Interviewer: The target is a putative 3-methyladenine DNA glycosylase from Actinomycetes: MTSDDDVAARAVALLGRELRGHGVTVRITEVEAYGGILDPASHAYTRTPRSEIMYGPPWRLYVYRSYGIHWCANVVTGPTEQAAAVLVRAGRVVDGLDLARERRGDVADTRLARGPGNLAQALGISATDLGTDLLDPTGVHLGPGPTDEPDVASGPRVGVAQAADIPWRFWIAGDPTVSAYRRSPRAPRG

The starting minibinder has 89 residues: DLDEPYKTLEFFQDEIADYLSDGTPKDPAIVADLREIDARLEAAARAIVADDGSRAAELREEARRLKREFLERFGPLFLGPAYIEEMLR

Where do they meet?

Designer: Every structure and outcome here is computed, with no experimental check. The target site is rich in arginines, including R104, R111, R114 and R182, and offers packing surfaces at I69, H70 and P185. The binder engages it mainly through helix 1, which carries acidic and aromatic side chains. Each candidate is compared with the parent, the best design so far.

Interviewer: Binder E15, in helix 1, hydrogen bonds to target N118. What consequence does E15Q have?

Designer: Predicted binding becomes weaker. Glutamine only grazes N118, and binder E10 loses its salt bridge to target R182. Either loss may contribute.

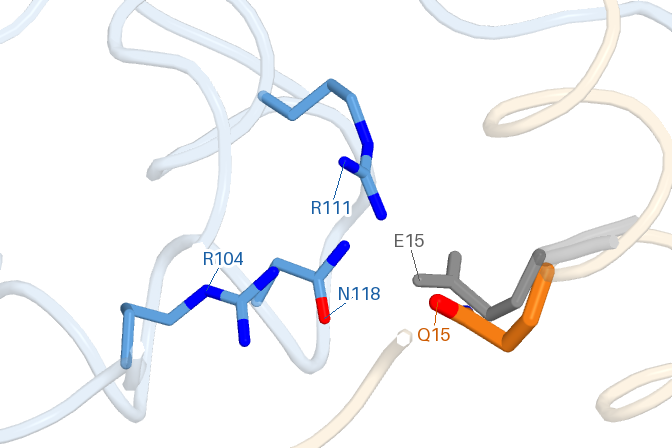
E15Q near target R104, R111 and N118, with the old side chain gray, the new one orange and target residues blue. These views use one predicted model apiece and draw its polar contacts as dashes; only those that persist from model to model count as bonds in the text.

Interviewer: L77, in helix 3, brushes target D106, V107 and R111. Is L77R likely to make the binder stickier?

Designer: No, it is predicted to bind about the same. A backbone hydrogen bond to target R111 appears while binder T8 loses its bond to target Y67, perhaps an even trade.

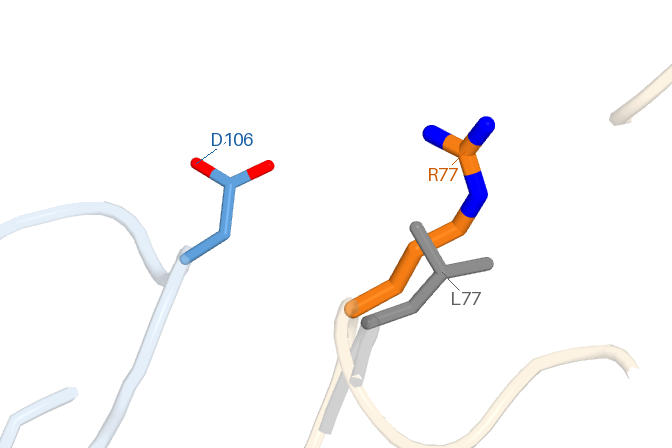
L77R beside target D106.

Interviewer: Q13, in helix 1, lightly touches target R182. Describe the prediction for Q13W.

Designer: Decline. Tryptophan rests against target R182 and P185, but binder E10 loses its hold on R182. The bulky ring may disturb its neighbors, despite new contacts elsewhere.

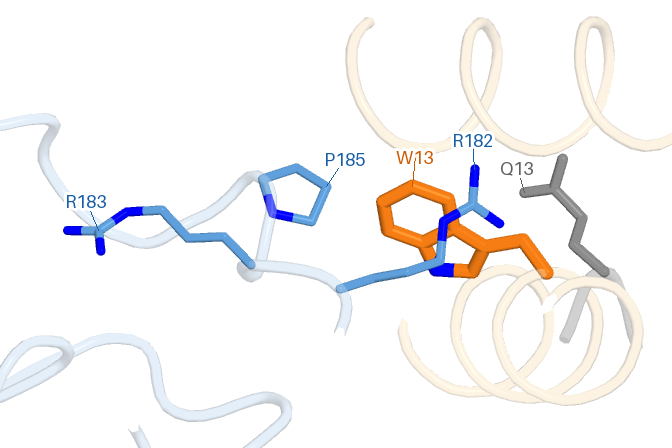
Q13W with target R182, R183 and P185.

Interviewer: Return to binder L77, at the fringe of target D106, V107 and R111. What is the expected outcome of L77Y?

Designer: Probably unchanged binding. Tyrosine skims the same three residues, so the larger ring seems to find nothing more to grip at this edge of the interface.

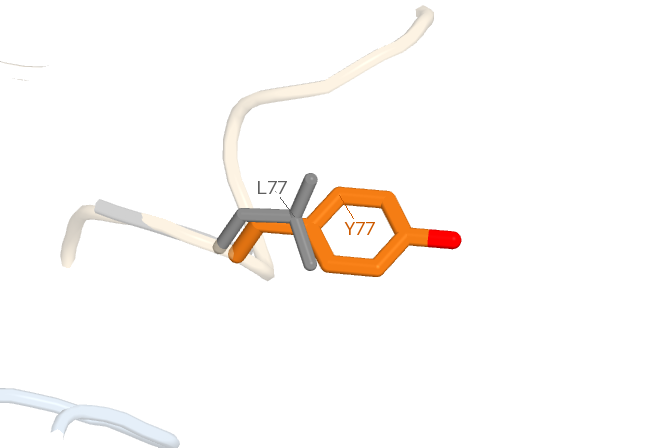
L77Y, with no target residue close enough to be drawn.

Interviewer: Y6, in helix 1, lies against target P185 and R186. What consequence does Y6M have?

Designer: Modelled binding becomes weaker. Methionine keeps only the P185 contact, suggesting that the broad ring covers this target loop better.

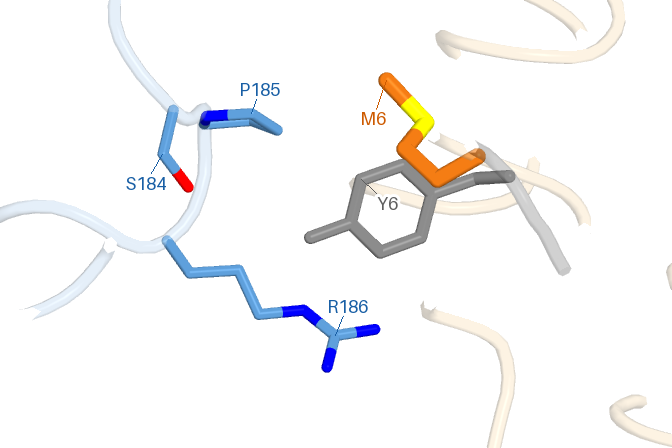
Y6M with target S184, P185 and R186.

Interviewer: F11, also in helix 1, sits against target I69 and H70. Is F11P likely to be stickier?

Designer: No, it is predicted far less sticky, and the binder cannot be placed reliably. Proline removes the aromatic ring and probably distorts the helix.

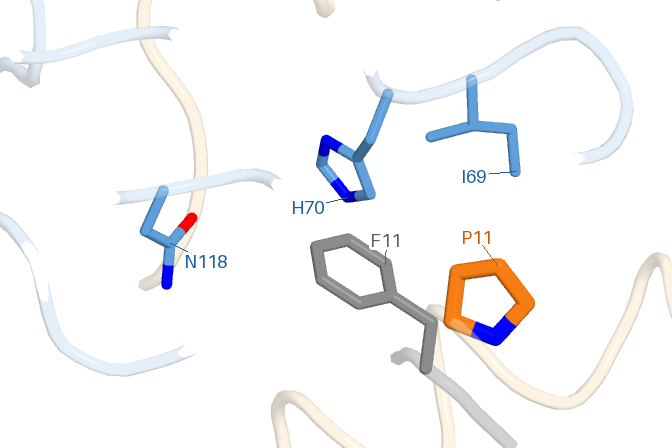
F11P near target I69, H70 and N118.

Interviewer: S21 in helix 1 has no steady target contact. Y83 in helix 4 nestles against target I69, H70 and Q121, hydrogen bonding to the backbone of the first two. What is predicted for S21T/Y83R?

Designer: Improvement. This candidate becomes the parent. T21 hydrogen bonds to target R114, while R83 touches target H70 and bonds to Q121. Binder D3, D18 and D22 gain contacts, while T8, E10 and M87 lose some. Neither mutation can be credited alone.

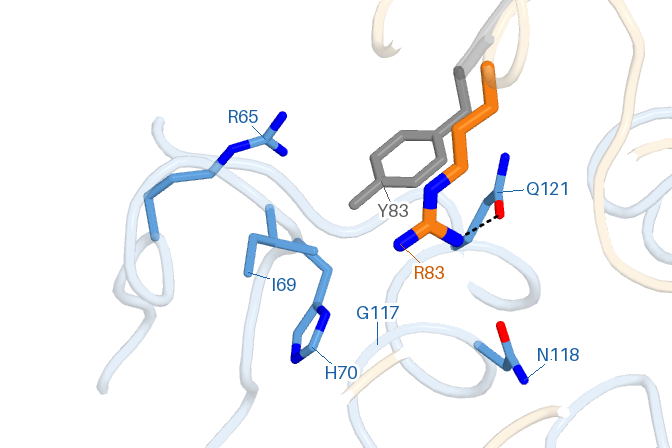
Y83R among target R65, I69, H70 and Q121.

Interviewer: Binder loop residue L79 grazes target R104 and V107. What outcome is expected for L79K?

Designer: Probably unchanged binding. Lysine hydrogen bonds to target N118 but brings its positive charge near R104, so the effects may cancel.

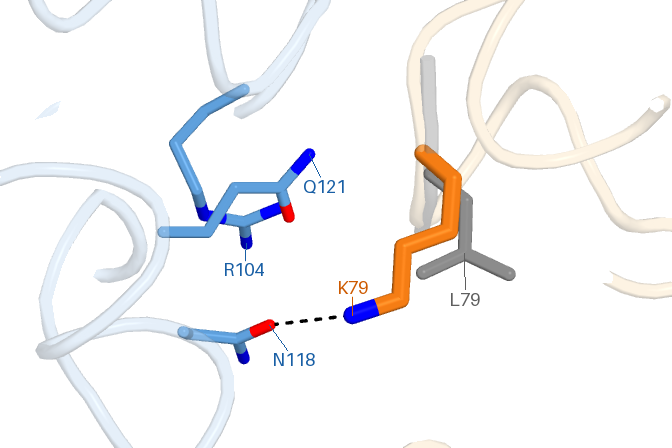
L79K with target R104, N118 and Q121.

Interviewer: E15 bonds to target N118. Its helix neighbor D18 forms a salt bridge with target R114 and contacts S179 and A180. What follows from E15Y/D18S?

Designer: Predicted binding becomes much weaker, with no dependable placement. Serine cannot keep the salt bridge and tyrosine may crowd the site, but their effects cannot be separated.

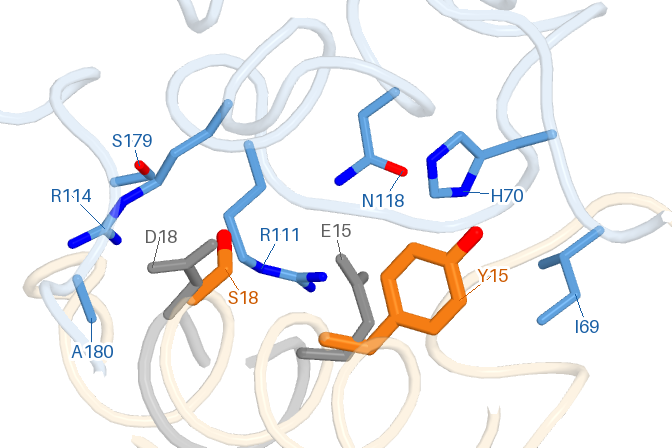
E15Y/D18S with target residues including R114, N118, S179 and A180.

Interviewer: M87, in helix 4, now just reaches target I69. Would M87R be stickier?

Designer: No, it is modelled as far less sticky, and the arrangement is uncertain. Added positive charge may suit this arginine-rich site poorly; the faint original contact explains little.

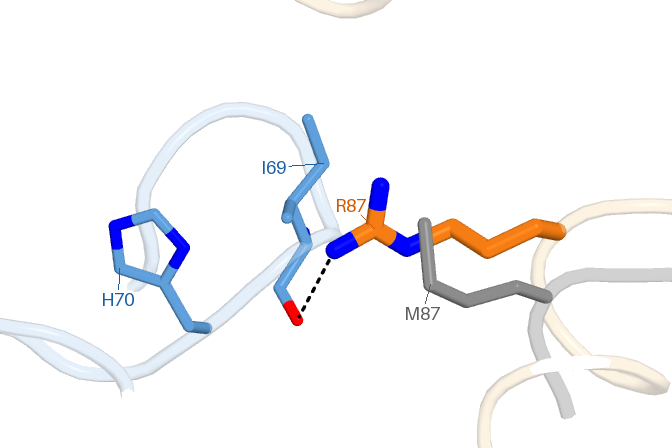
M87R near target I69 and H70.

Interviewer: Back to L79 and its light touch on target R104 and V107. Your briefest prediction for L79I?

Designer: Decline. Isoleucine skims target R104 and Q121, and binder T21 loses a hydrogen bond to target R114. Branching near the backbone might shift the loop.

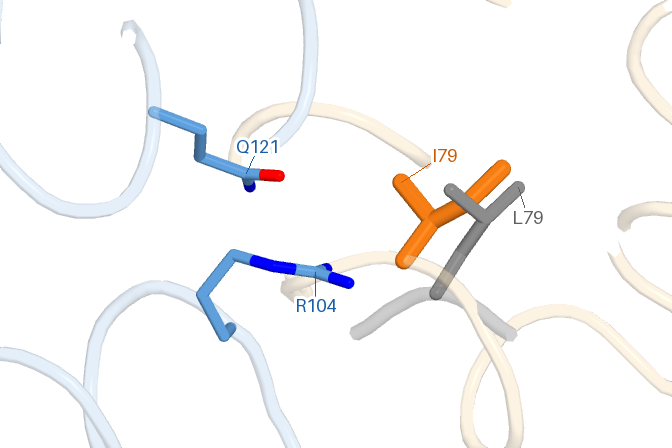
L79I with target R104 and Q121.

Interviewer: F11 covers target I69 and H70, and V49 in helix 2 meets target P185 and R186. What is expected of F11T/V49F?

Designer: Probably much diminished binding. F49 keeps the same partners, whereas T11 retains I69 but loses H70. That points toward the missing ring, though extra bulk at 49 could also hurt.

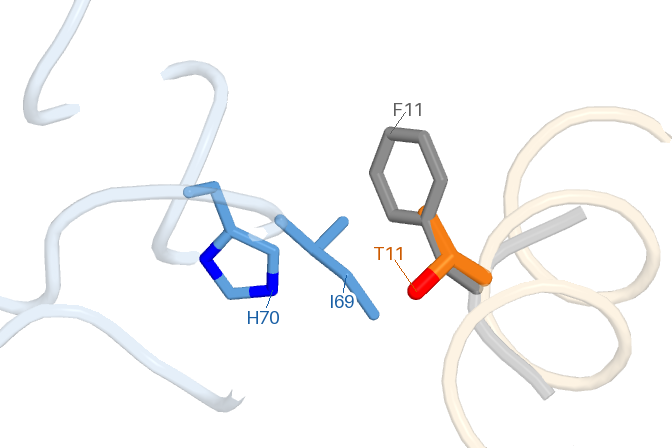
F11T beside target I69 and H70.

Interviewer: With F11 on that same patch, and Q13 now resting on target R182 with a backbone hydrogen bond, what consequence does F11Y/Q13I have?

Designer: Computed binding becomes much weaker. Tyrosine keeps the packing and adds a bond to target N118, while isoleucine touches R182 without the hydrogen bond. Burying a hydroxyl or losing that bond may be costly, but the contacts hardly explain so large a drop.

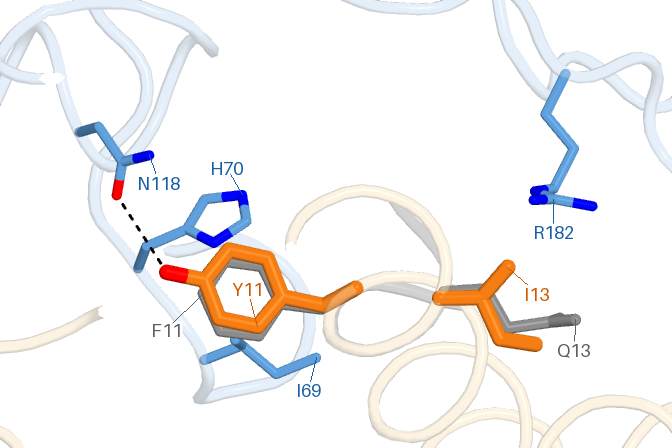
F11Y/Q13I with target I69, H70, N118 and R182.

Interviewer: E10 in helix 1 now only brushes target G159, and F78 in helix 3 makes a backbone hydrogen bond to target R104. Is E10M/F78W likely to make the binder stickier?

Designer: No, it is predicted much less sticky, with no trustworthy bound structure. Losing an acid near a positive surface, or accommodating a larger ring, could be responsible.

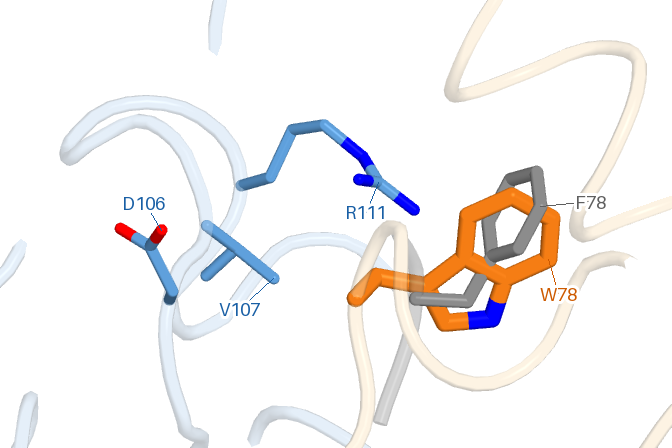
F78W near target D106, V107 and R111.

Interviewer: E15 still bonds to target N118 in the S21T/Y83R parent. A verdict on the E15Q prediction here?

Designer: Improvement. The mutation is kept. This time glutamine preserves the N118 bond, and binder R46 settles against target P185. The same mutation hurt the starting design, so its value apparently depends on the surrounding interface.

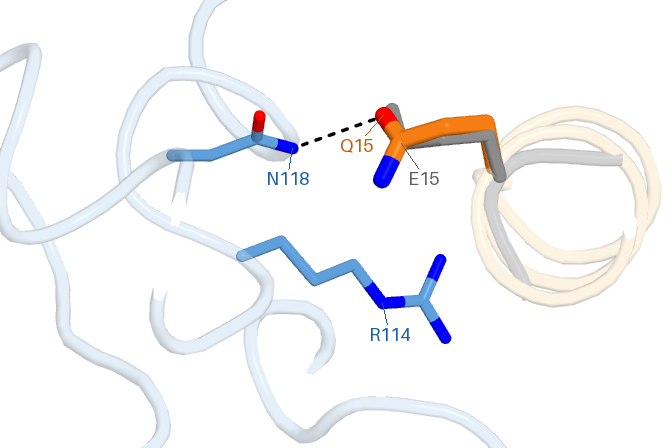
E15Q with target R114 and N118.

Interviewer: Binder loop residue G80 bonds backbone to backbone with target R104. What is the expected outcome of G80A?

Designer: Probably improved binding, and this candidate becomes the parent. The bond remains, and alanine may steady the loop, being less flexible than glycine. Binder R46 also no longer sits near target R189, possibly easing repulsion.

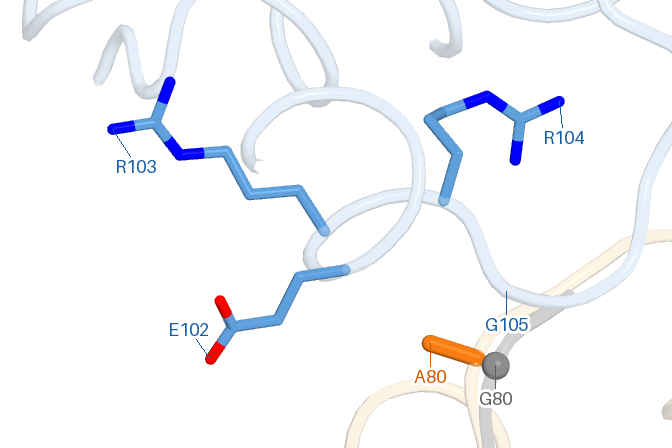
G80A beside target E102, R103, R104 and G105.

Interviewer: T21 hydrogen bonds to target R114. What does T21E do?

Designer: Predicted binding becomes weaker. Glutamate makes a backbone hydrogen bond to R114 but no salt bridge, and binder R46 is near target R189 again. The shorter threonine seems to fit better.

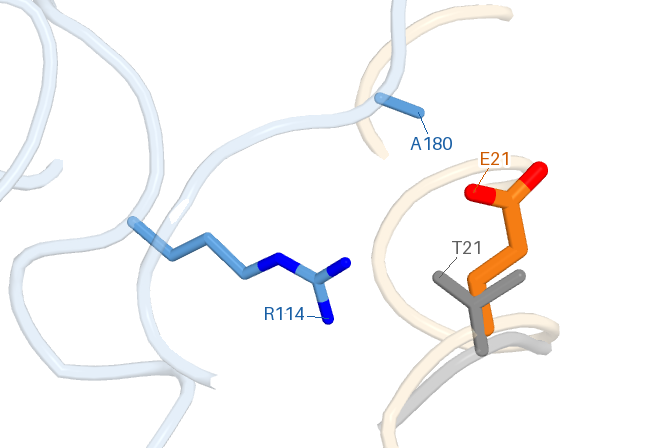
T21E with target R114 and A180.

Interviewer: R46, in helix 2, leans on target P185, and L79 still grazes target R104 and V107. Would R46W/L79D be stickier?

Designer: No, it is predicted far less sticky, with no convincing placement. Tryptophan may be too bulky, or aspartate may unsettle the loop where leucine sat.

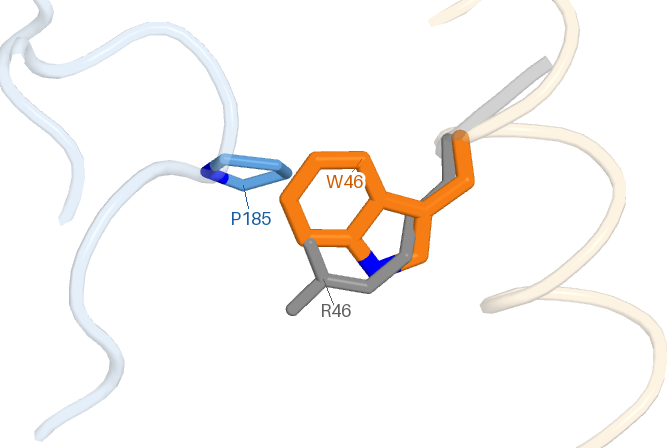
R46W near target P185, with the variant laid onto the parent's pose.

Interviewer: Which design comes out best overall?

Designer: E15Q/S21T/G80A/Y83R, which has a confidently modelled interface and is predicted to bind far better than the start: DLDEPYKTLEFFQDQIADYLTDGTPKDPAIVADLREIDARLEAAARAIVADDGSRAAELREEARRLKREFLERFGPLFLAPARIEEMLR

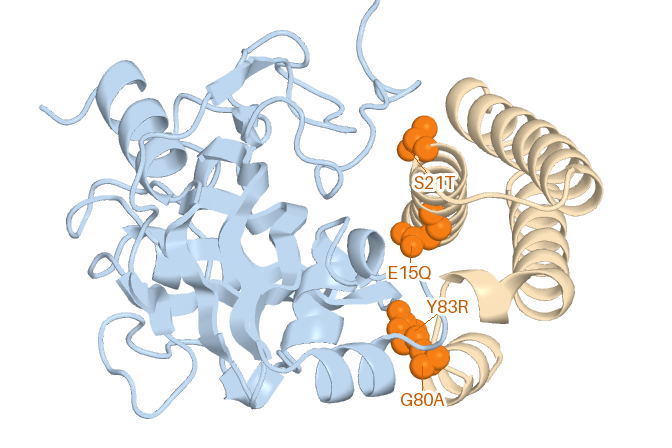
The final complex, with the target pale blue, the binder pale orange and side chains that differ from the start as orange spheres.

Interviewer: So what does this target want from a binder?

Designer: The predictions favor a helix combining rings and acids: Y6 against target P185 and R186, F11 against target I69 and H70, and D14, D18 and D22 paired with target R182, R114 and R111 respectively. They favor neutral polar side chains at binder 13 and 21, and at 15 once T21 and R83 are both present. Further along, F78 and A80 hold target R104 through backbone bonds, with alanine preferred to glycine at 80, while R83 bonds to the backbone of target I69 and E86 pairs with target R65.

They disfavor methionine at binder 6, proline at 11, tryptophan at 13, isoleucine at 79 and arginine at 87, and every candidate replacing F11 fares much worse. Position 77 tolerates change without benefit. Even beside a target arginine, an added acid such as E21 can lower predicted binding, so charge appears to help only where the geometry suits it.